# Redesigning a minibinder against a DUF1653 protein

The target is a DUF1653 domain-containing protein from *Clostridium pasteurianum*.

Target sequence: MYRYYRHFKGNWYVVRSIGRDTDTIKSKVAYQTLYSNTEKNIKEGDEFYRDYDEFIVETDKEKYPNAEQKYRFMNVEELKKQLGEERVKEMVNNELFGGR

Starting minibinder: QEDLTYKSASKELVAEILKEVGKEFGLTDKQLSDDLKDMKGELELMAKNPTVKNLAAILKEILEDNGKKVSKKEIEKVVKRVVEEYNKKNQ

Backbone model:
Amino acid sequence: MYRYYRHFKGNWYVVRSIGRDTDTIKSKVAYQTLYSNTEKNIKEGDEFYRDYDEFIVETDKEKYPNAEQKYRFMNVEELKKQLGEERVKEMVNNELFGGR
Amino acid sequence: QEDLTYKSASKELVAEILKEVGKEFGLTDKQLSDDLKDMKGELELMAKNPTVKNLAAILKEILEDNGKKVSKKEIEKVVKRVVEEYNKKNQ
Repeated sequence: MYRYYRHFKGNWYVVRSIGRDTDTIKSKVAYQTLYSNTEKNIKEGDEFYRDYDEFIVETDKEKYPNAEQKYRFMNVEELKKQLGEERVKEMVNNELFGGR
Repeated sequence: QEDLTYKSASKELVAEILKEVGKEFGLTDKQLSDDLKDMKGELELMAKNPTVKNLAAILKEILEDNGKKVSKKEIEKVVKRVVEEYNKKNQ
């Protein structure tokens, strides 16, 4: 559960690893989708990569005023600390299990 | 030829098409660049199979992020025209 992350738009991921890019020396996050979206060519298990510094940024509340979570990606335990266990259970049920 | 027939379509070409269509709907360069930066994974996957419907789905999200509500069908019409122009240019 600690490797499970929610994007603020309601898409869920599992973080597989954090490694260093040999060209830039910056850390990269390898993460996989826990959802499919055929209109965007996304299949569950697709693997994405992003700079760590980009992965940990705050949600732009000016652009997304209705976003609930402080950071663009948050692990499930940090979500519980911010939003409470009951709200996070609802998110998980609707977005992770109910969207399957 | 509704879809992009350029089999070696790159992430850069897909981004260029998305920007061209987005500008027709009134998005600025900054708005487009900010959204595309957040969609790096989607661009990689889109380049593998860039269909008109798939491009329109991405554009609809970009437009909504920037306060514009445009039907997917209307977006598809513009995407189709732009893709056809690119396909002609690269024959």

All structures and outcomes described here are computed predictions; none comes from an experiment.

## Variant 1: L45V and K53R

With L45V and K53R, predicted affinity increases over the starting design. In binder helix 2, L45 rests against target I42, D46 and F48; the shorter valine keeps F48 and otherwise meets target N41. Binder position 53 only grazes target E39 with either side chain, but its neighbour N54 gains a hydrogen bond to the E39 backbone. Either replacement could be responsible, and both pass into the current lead.

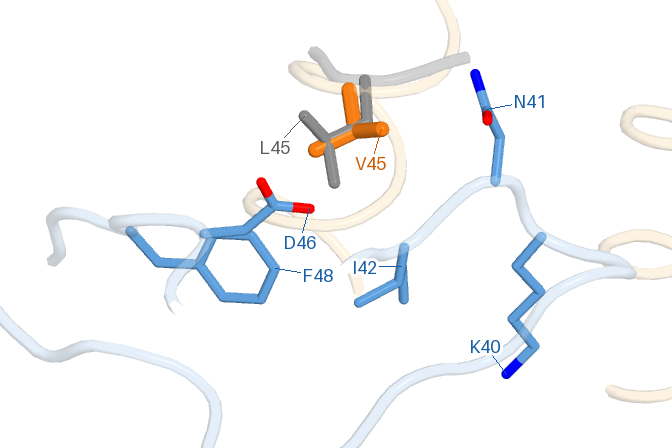
L45V is shown with the old side chain in gray, the new one in orange, and target residues including N41, I42 and F48 in blue. Throughout, dashed lines are the polar contacts of just the one model drawn; a bond that most other predictions lack is treated as absent in the text.

## Variant 2: K37R, V45A and E61L

Combining K37R, V45A and E61L sends computed binding sharply down, leaving no reliable model of the complex. In the current lead, E61 on helix 3 forms salt bridges with target K9 and K40, which leucine cannot do. Alanine also offers target F48 less nonpolar surface than valine. Either loss may matter, and arginine's effect cannot be separated from them.

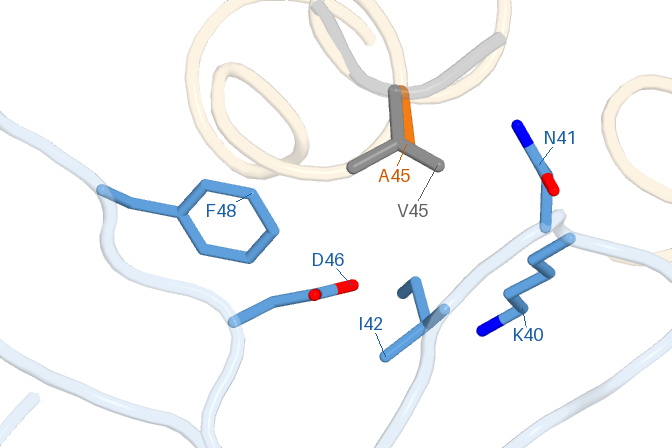
V45A is shown near target N41, I42 and F48.

## Variant 3: D38Q, E61N and K72E

Predicted affinity decreases steeply with D38Q, E61N and K72E, and the binder's placement becomes uncertain. The current lead pairs D38 with target R72, E61 with the target lysines, and K72 on helix 4 with target E39. Neutralizing the acids and reversing the lysine's charge probably spoils this electrostatic match.

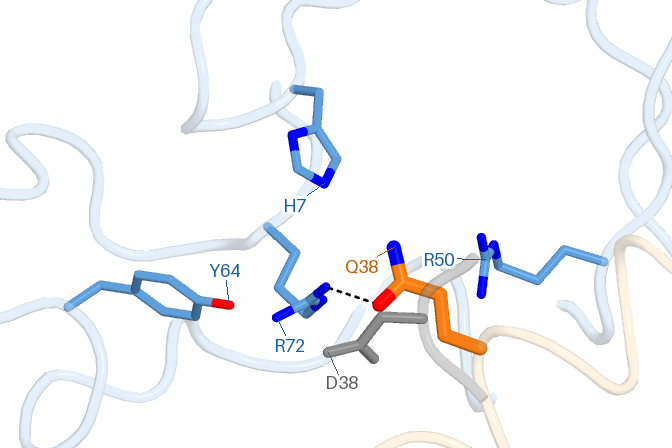
D38Q appears with target H7, R50, Y64 and R72.

## Variant 4: G41M, E42I and D65W

After G41M, E42I and D65W, computed binding goes far down, with no dependable bound structure. Binder D65 normally forms a salt bridge with target K9 and lies against target Y64, hydrogen bonding to it. Tryptophan removes that charge and adds bulk. Methionine might also crowd the spot where binder G41 skims target F48.

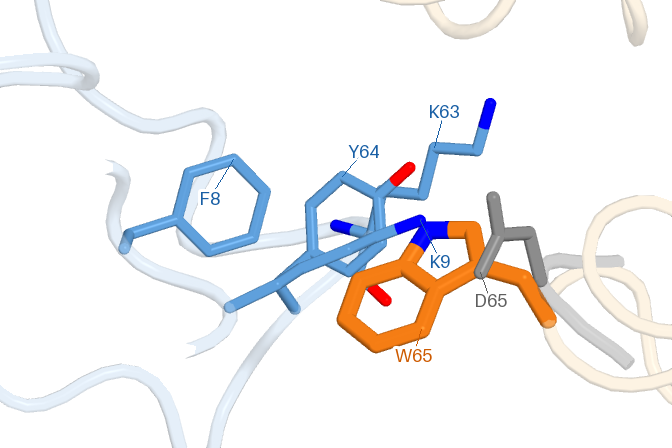
D65W is overlaid on the current lead's pose, beside target F8, K9, K63 and Y64.

## Variant 5: E42R, I58L and D65E

The replacements E42R, I58L and D65E greatly decrease predicted affinity. Without a trustworthy pose, the old contacts are the only guide. Arginine puts a positive charge near target K40, while leucine reshapes a binder side chain that leans on the same lysine. D65E keeps its charge, but its extra length may fit target K9 and Y64 poorly.

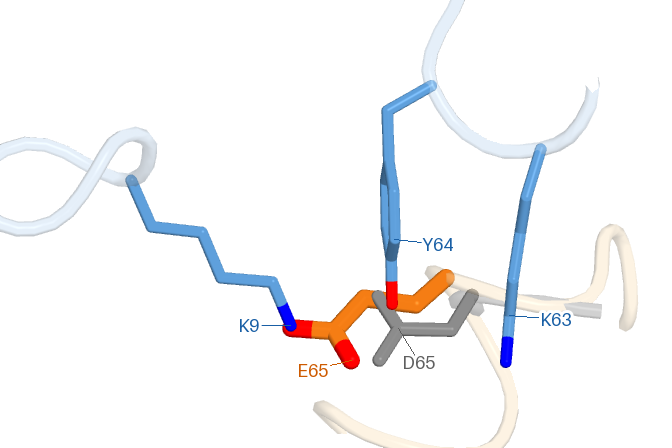
D65E is laid onto the current lead's pose, near target K9, K63 and Y64.

## Variant 6: A9Y and E42D

Computed binding goes down heavily with A9Y and E42D, and no convincing complex emerges. Binder A9 lies in a loop without any lasting target contact, and E42 only brushes target Y35, K40, I42 and F48. These contacts do not explain so large a loss.

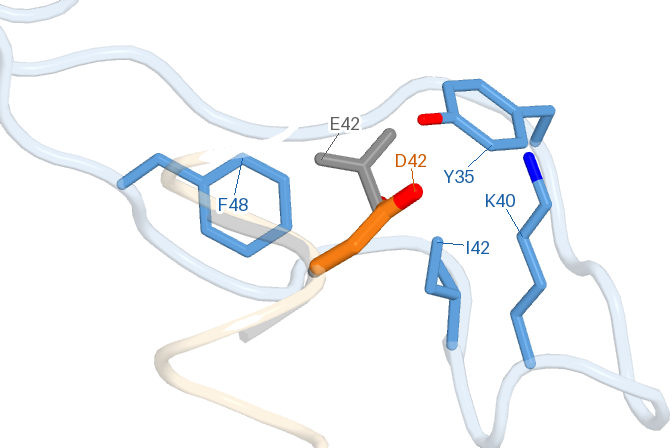
E42D is shown among target Y35, K40, I42 and F48.

## Variant 7: K37F, L55A and L59I

Together, K37F, L55A and L59I increase predicted affinity, making this variant the current lead. Binder F37 retains the backbone hydrogen bond to target R50 and the contact with E54, and now also lies against target R72. An aromatic ring can suit arginine's broad, charged end, where lysine would bring a like charge.

Binder D38 trades its packing against target R72 for contact with F8 and a salt bridge with K9. Binder N54 loses its hydrogen bond to target E39 and settles against target K40. Phenylalanine is a tempting explanation for the gain, but the helix 3 replacements, neither in steady contact with the target, could contribute indirectly.

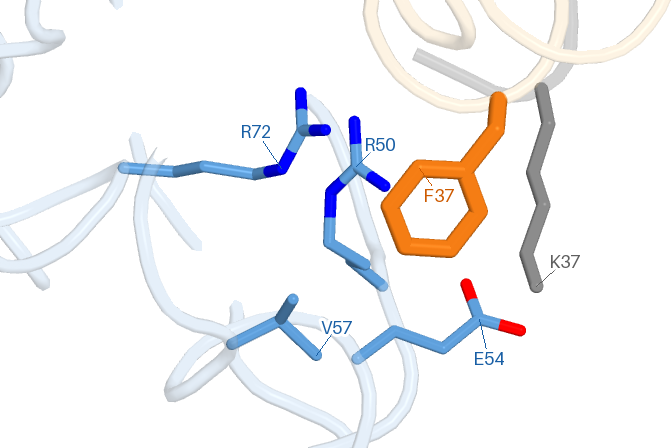
K37F appears beside target R50, E54, V57 and R72.

## Variant 8: A9Y, S10D and E42D

Adding A9Y, S10D and E42D causes a large decrease in predicted affinity. In the current lead, E42 forms a salt bridge with target K40; aspartate preserves it and also nestles against that lysine. Binder positions 9 and 10 make no persistent target contact before or after, so the interface offers no clear cause.

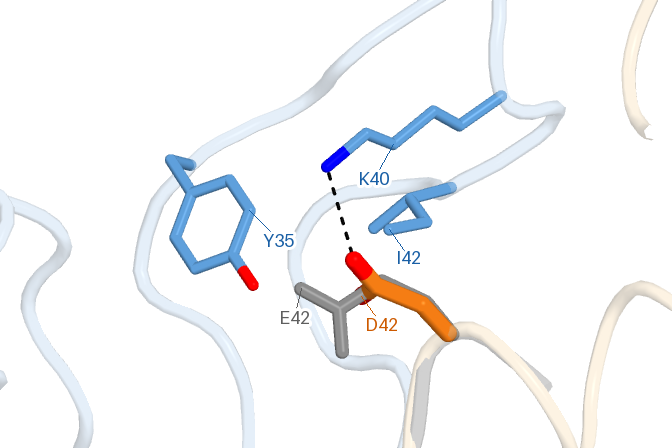
E42D is drawn with target Y35, K40 and I42.

## Variant 9: S10D, E42D and L43I

With S10D, E42D and L43I, computed binding is essentially unchanged, and the current lead stays. Binder D42 keeps the bridge to target K40, and binder V45 picks up target I42, while the other replacements do not engage the target. S10D and E42D are thus tolerated here, which casts suspicion on A9Y in the previous variant.

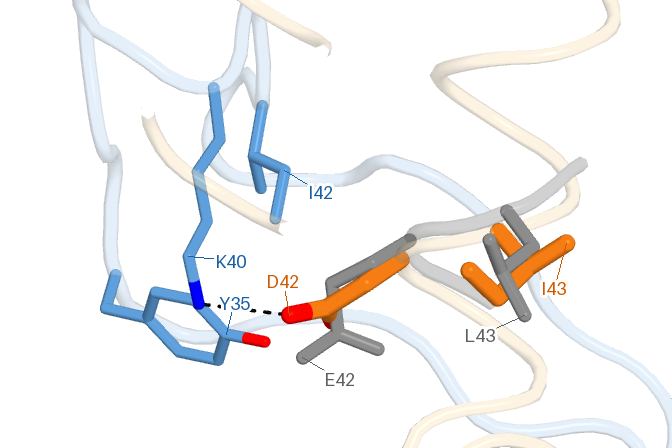
E42D and L43I are shown with target Y35, K40 and I42.

## Variant 10: A9Y and E42D

When A9Y and E42D are retried on the current lead, which now carries F37, predicted affinity decreases. The salt bridge to target K40 survives, and the tyrosine finds no stable partner on the target. An effect on the binder's own conformation is possible, though the contacts do not show one.

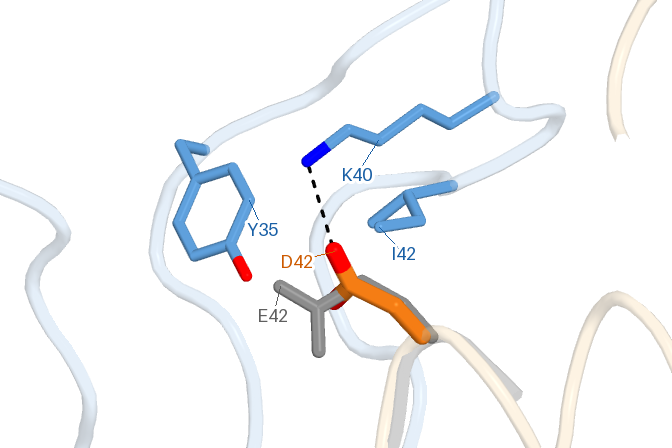
Target Y35, K40 and I42 accompany this view of E42D.

## Variant 11: S10D, Q31M and E42D

S10D, Q31M and E42D leave computed binding about level and are not carried forward. Binder position 31, in helix 2, only grazes target K63 as either residue, and D42 still pairs with target K40. Binder D34 gains packing and a salt bridge with target K63 and a hydrogen bond to Y64, while binder D38 loses its bridge to target K9. These shifts may offset one another.

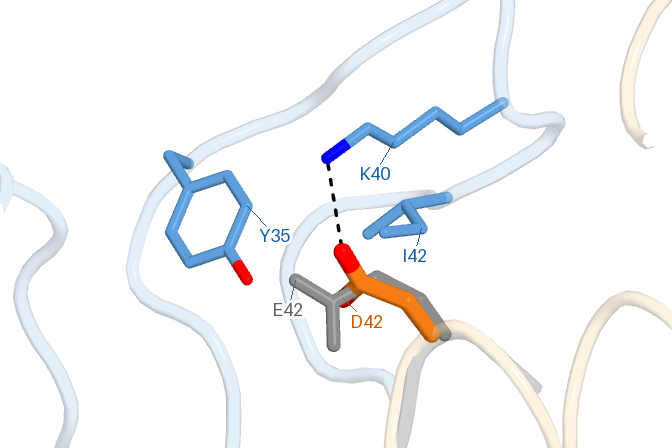
E42D is seen alongside target Y35, K40 and I42.

## Variant 12: K40H and V45L

Computed binding goes sharply down with K40H and V45L. The binder's K40 forms a salt bridge with target E54, despite lying near the positive R50. Histidine stays against R50 and hydrogen bonds to the backbone of target Y49, but gives up the bridge. Leucine keeps target F48 and exchanges N41 for I42. The lost charge pair may be costly, as may undoing the valine from variant 1.

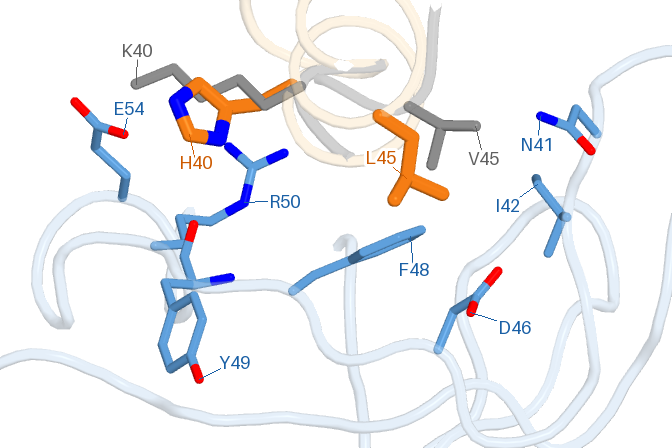
V45L and K40H are shown with target residues including I42, F48, Y49, R50 and E54.

## Variant 13: V45I, R53N and E61N

Under V45I, R53N and E61N, predicted affinity decreases. Isoleucine keeps valine's partners and adds target I42, while binder position 53 remains marginal. Binder N61, however, merely brushes target K40, where glutamate bridged to it and to K9, and binder D38 loses touch with target F8. The missing charge at position 61 plausibly outweighs the added packing.

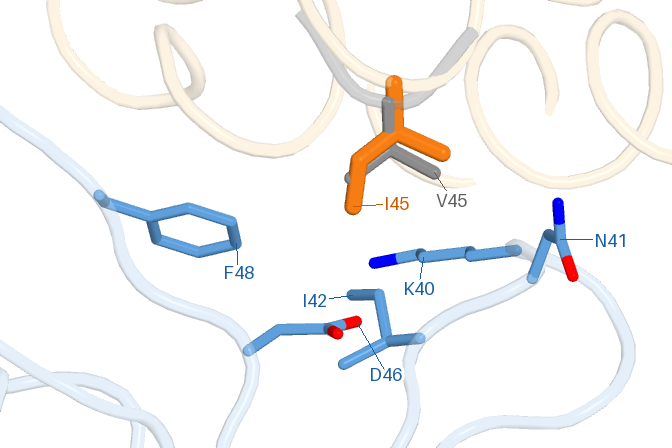
V45I appears near target N41, I42 and F48.

## Variant 14: A9Y and Q31M

The pair A9Y and Q31M leaves predicted affinity much the same, so the current lead stands. Neither position changes its own contacts. Binder V45 gains target I42 and binder N49 gains a backbone hydrogen bond with target N41, while D38 loses its bridge to target K9. A9Y is therefore not always harmful; its losses come in the company of E42D.

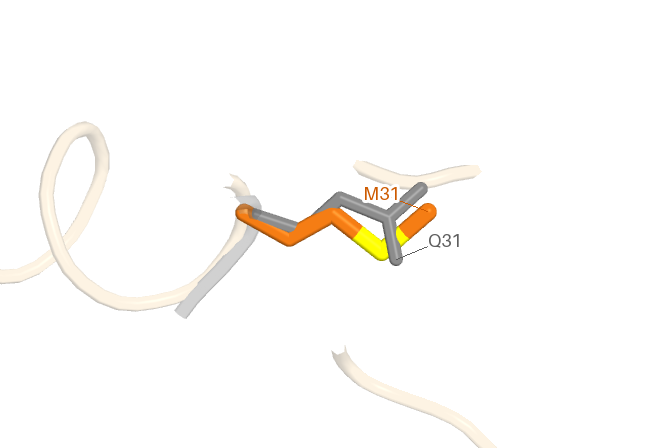
Q31M is shown with no target residue near enough to draw.

## Variant 15: Q31M, E42D and L43I

With Q31M, E42D and L43I, computed binding goes up, and this variant becomes the current lead. The replaced positions behave much as before: M31 skims target K63, D42 pairs with target K40, and I43 has no regular target partner. Elsewhere on helix 2, D34 gains salt bridges with target K63 and R72, and V45 shifts from target N41 to I42.

A subtle resettling of the helix could account for this. Each replacement has already appeared in a variant with no clear effect, so the benefit seems to depend on the combination.

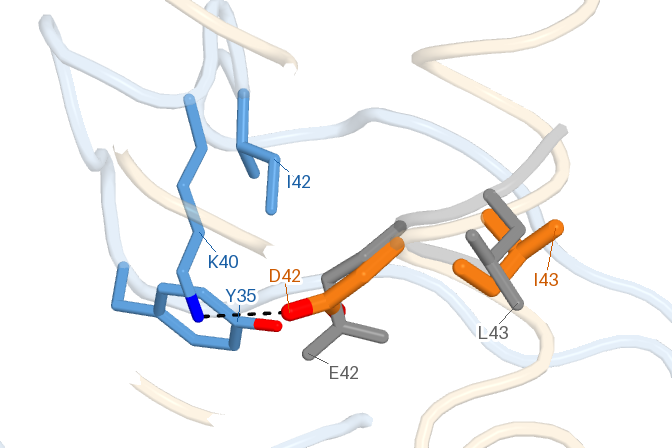
E42D and L43I are drawn beside target Y35, K40 and I42.

## Variant 16: F37K, A57I and E61V

Predicted affinity decreases greatly with F37K, A57I and E61V, and the binder cannot be reliably placed. Lysine removes the ring that rests on target E54, V57 and R72, and valine cannot form salt bridges with target K9 and K40. Isoleucine may also be too bulky where binder A57 fits against target E39 and K40. Any of these could contribute.

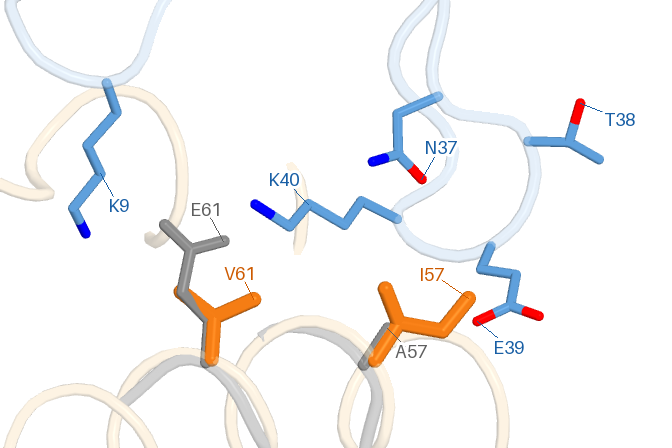
E61V and A57I are overlaid on the current lead's pose, near target K9, E39 and K40.

## What the predictions favor

The best design overall is variant 15, whose predicted affinity is far above that of the start and whose interface is confidently modelled. It carries Q31M, K37F, E42D, L43I, L45V, K53R, L55A and L59I.

Final sequence: QEDLTYKSASKELVAEILKEVGKEFGLTDKMLSDDLFDMKGDIEVMAKNPTVRNAAAIIKEILEDNGKKVSKKEIEKVVKRVVEEYNKKNQ

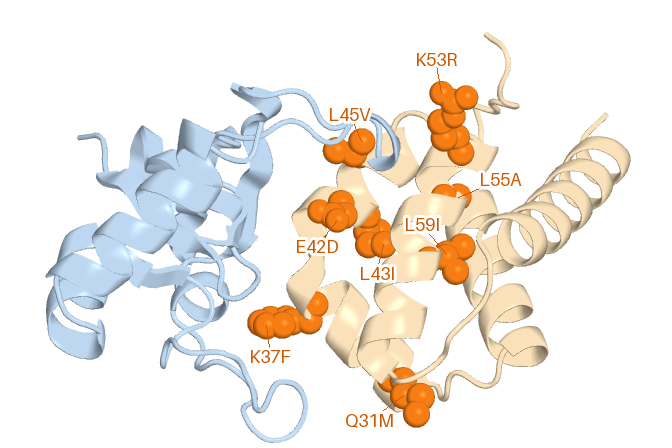
The whole final complex shows the target in pale blue and the binder in pale orange, with side chains that differ from the start as orange spheres.

The predictions favor a binder that meets this target's basic residues with acids. On helix 2, D34 and D35 pair with target K63, D34 and D38 with target R72, D38 with target K9, and an acid at 42 with target K40. On helix 3, E61 spans target K9 and K40, while D65 engages target K9 and Y64. Binder lysines at 40 and 72 answer target E54 and E39, respectively.

For packing, the favored design has an aromatic ring at 37 against target V57 and R72, and a compact valine at 45 against target I42 and F48. Its small A57 and nonpolar I58 sit against target K40, and positions 37 and 38 make backbone hydrogen bonds with target R50.

Because every variant combines replacements, these single-position preferences remain inferences. The most consistent warning is against removing the acid at binder position 61, since computed binding goes down in every variant that does so. The predictions also disfavor the combinations that replace binder D38, K40, D65 or K72, that add bulk at 41 or 57, or that join A9Y with E42D.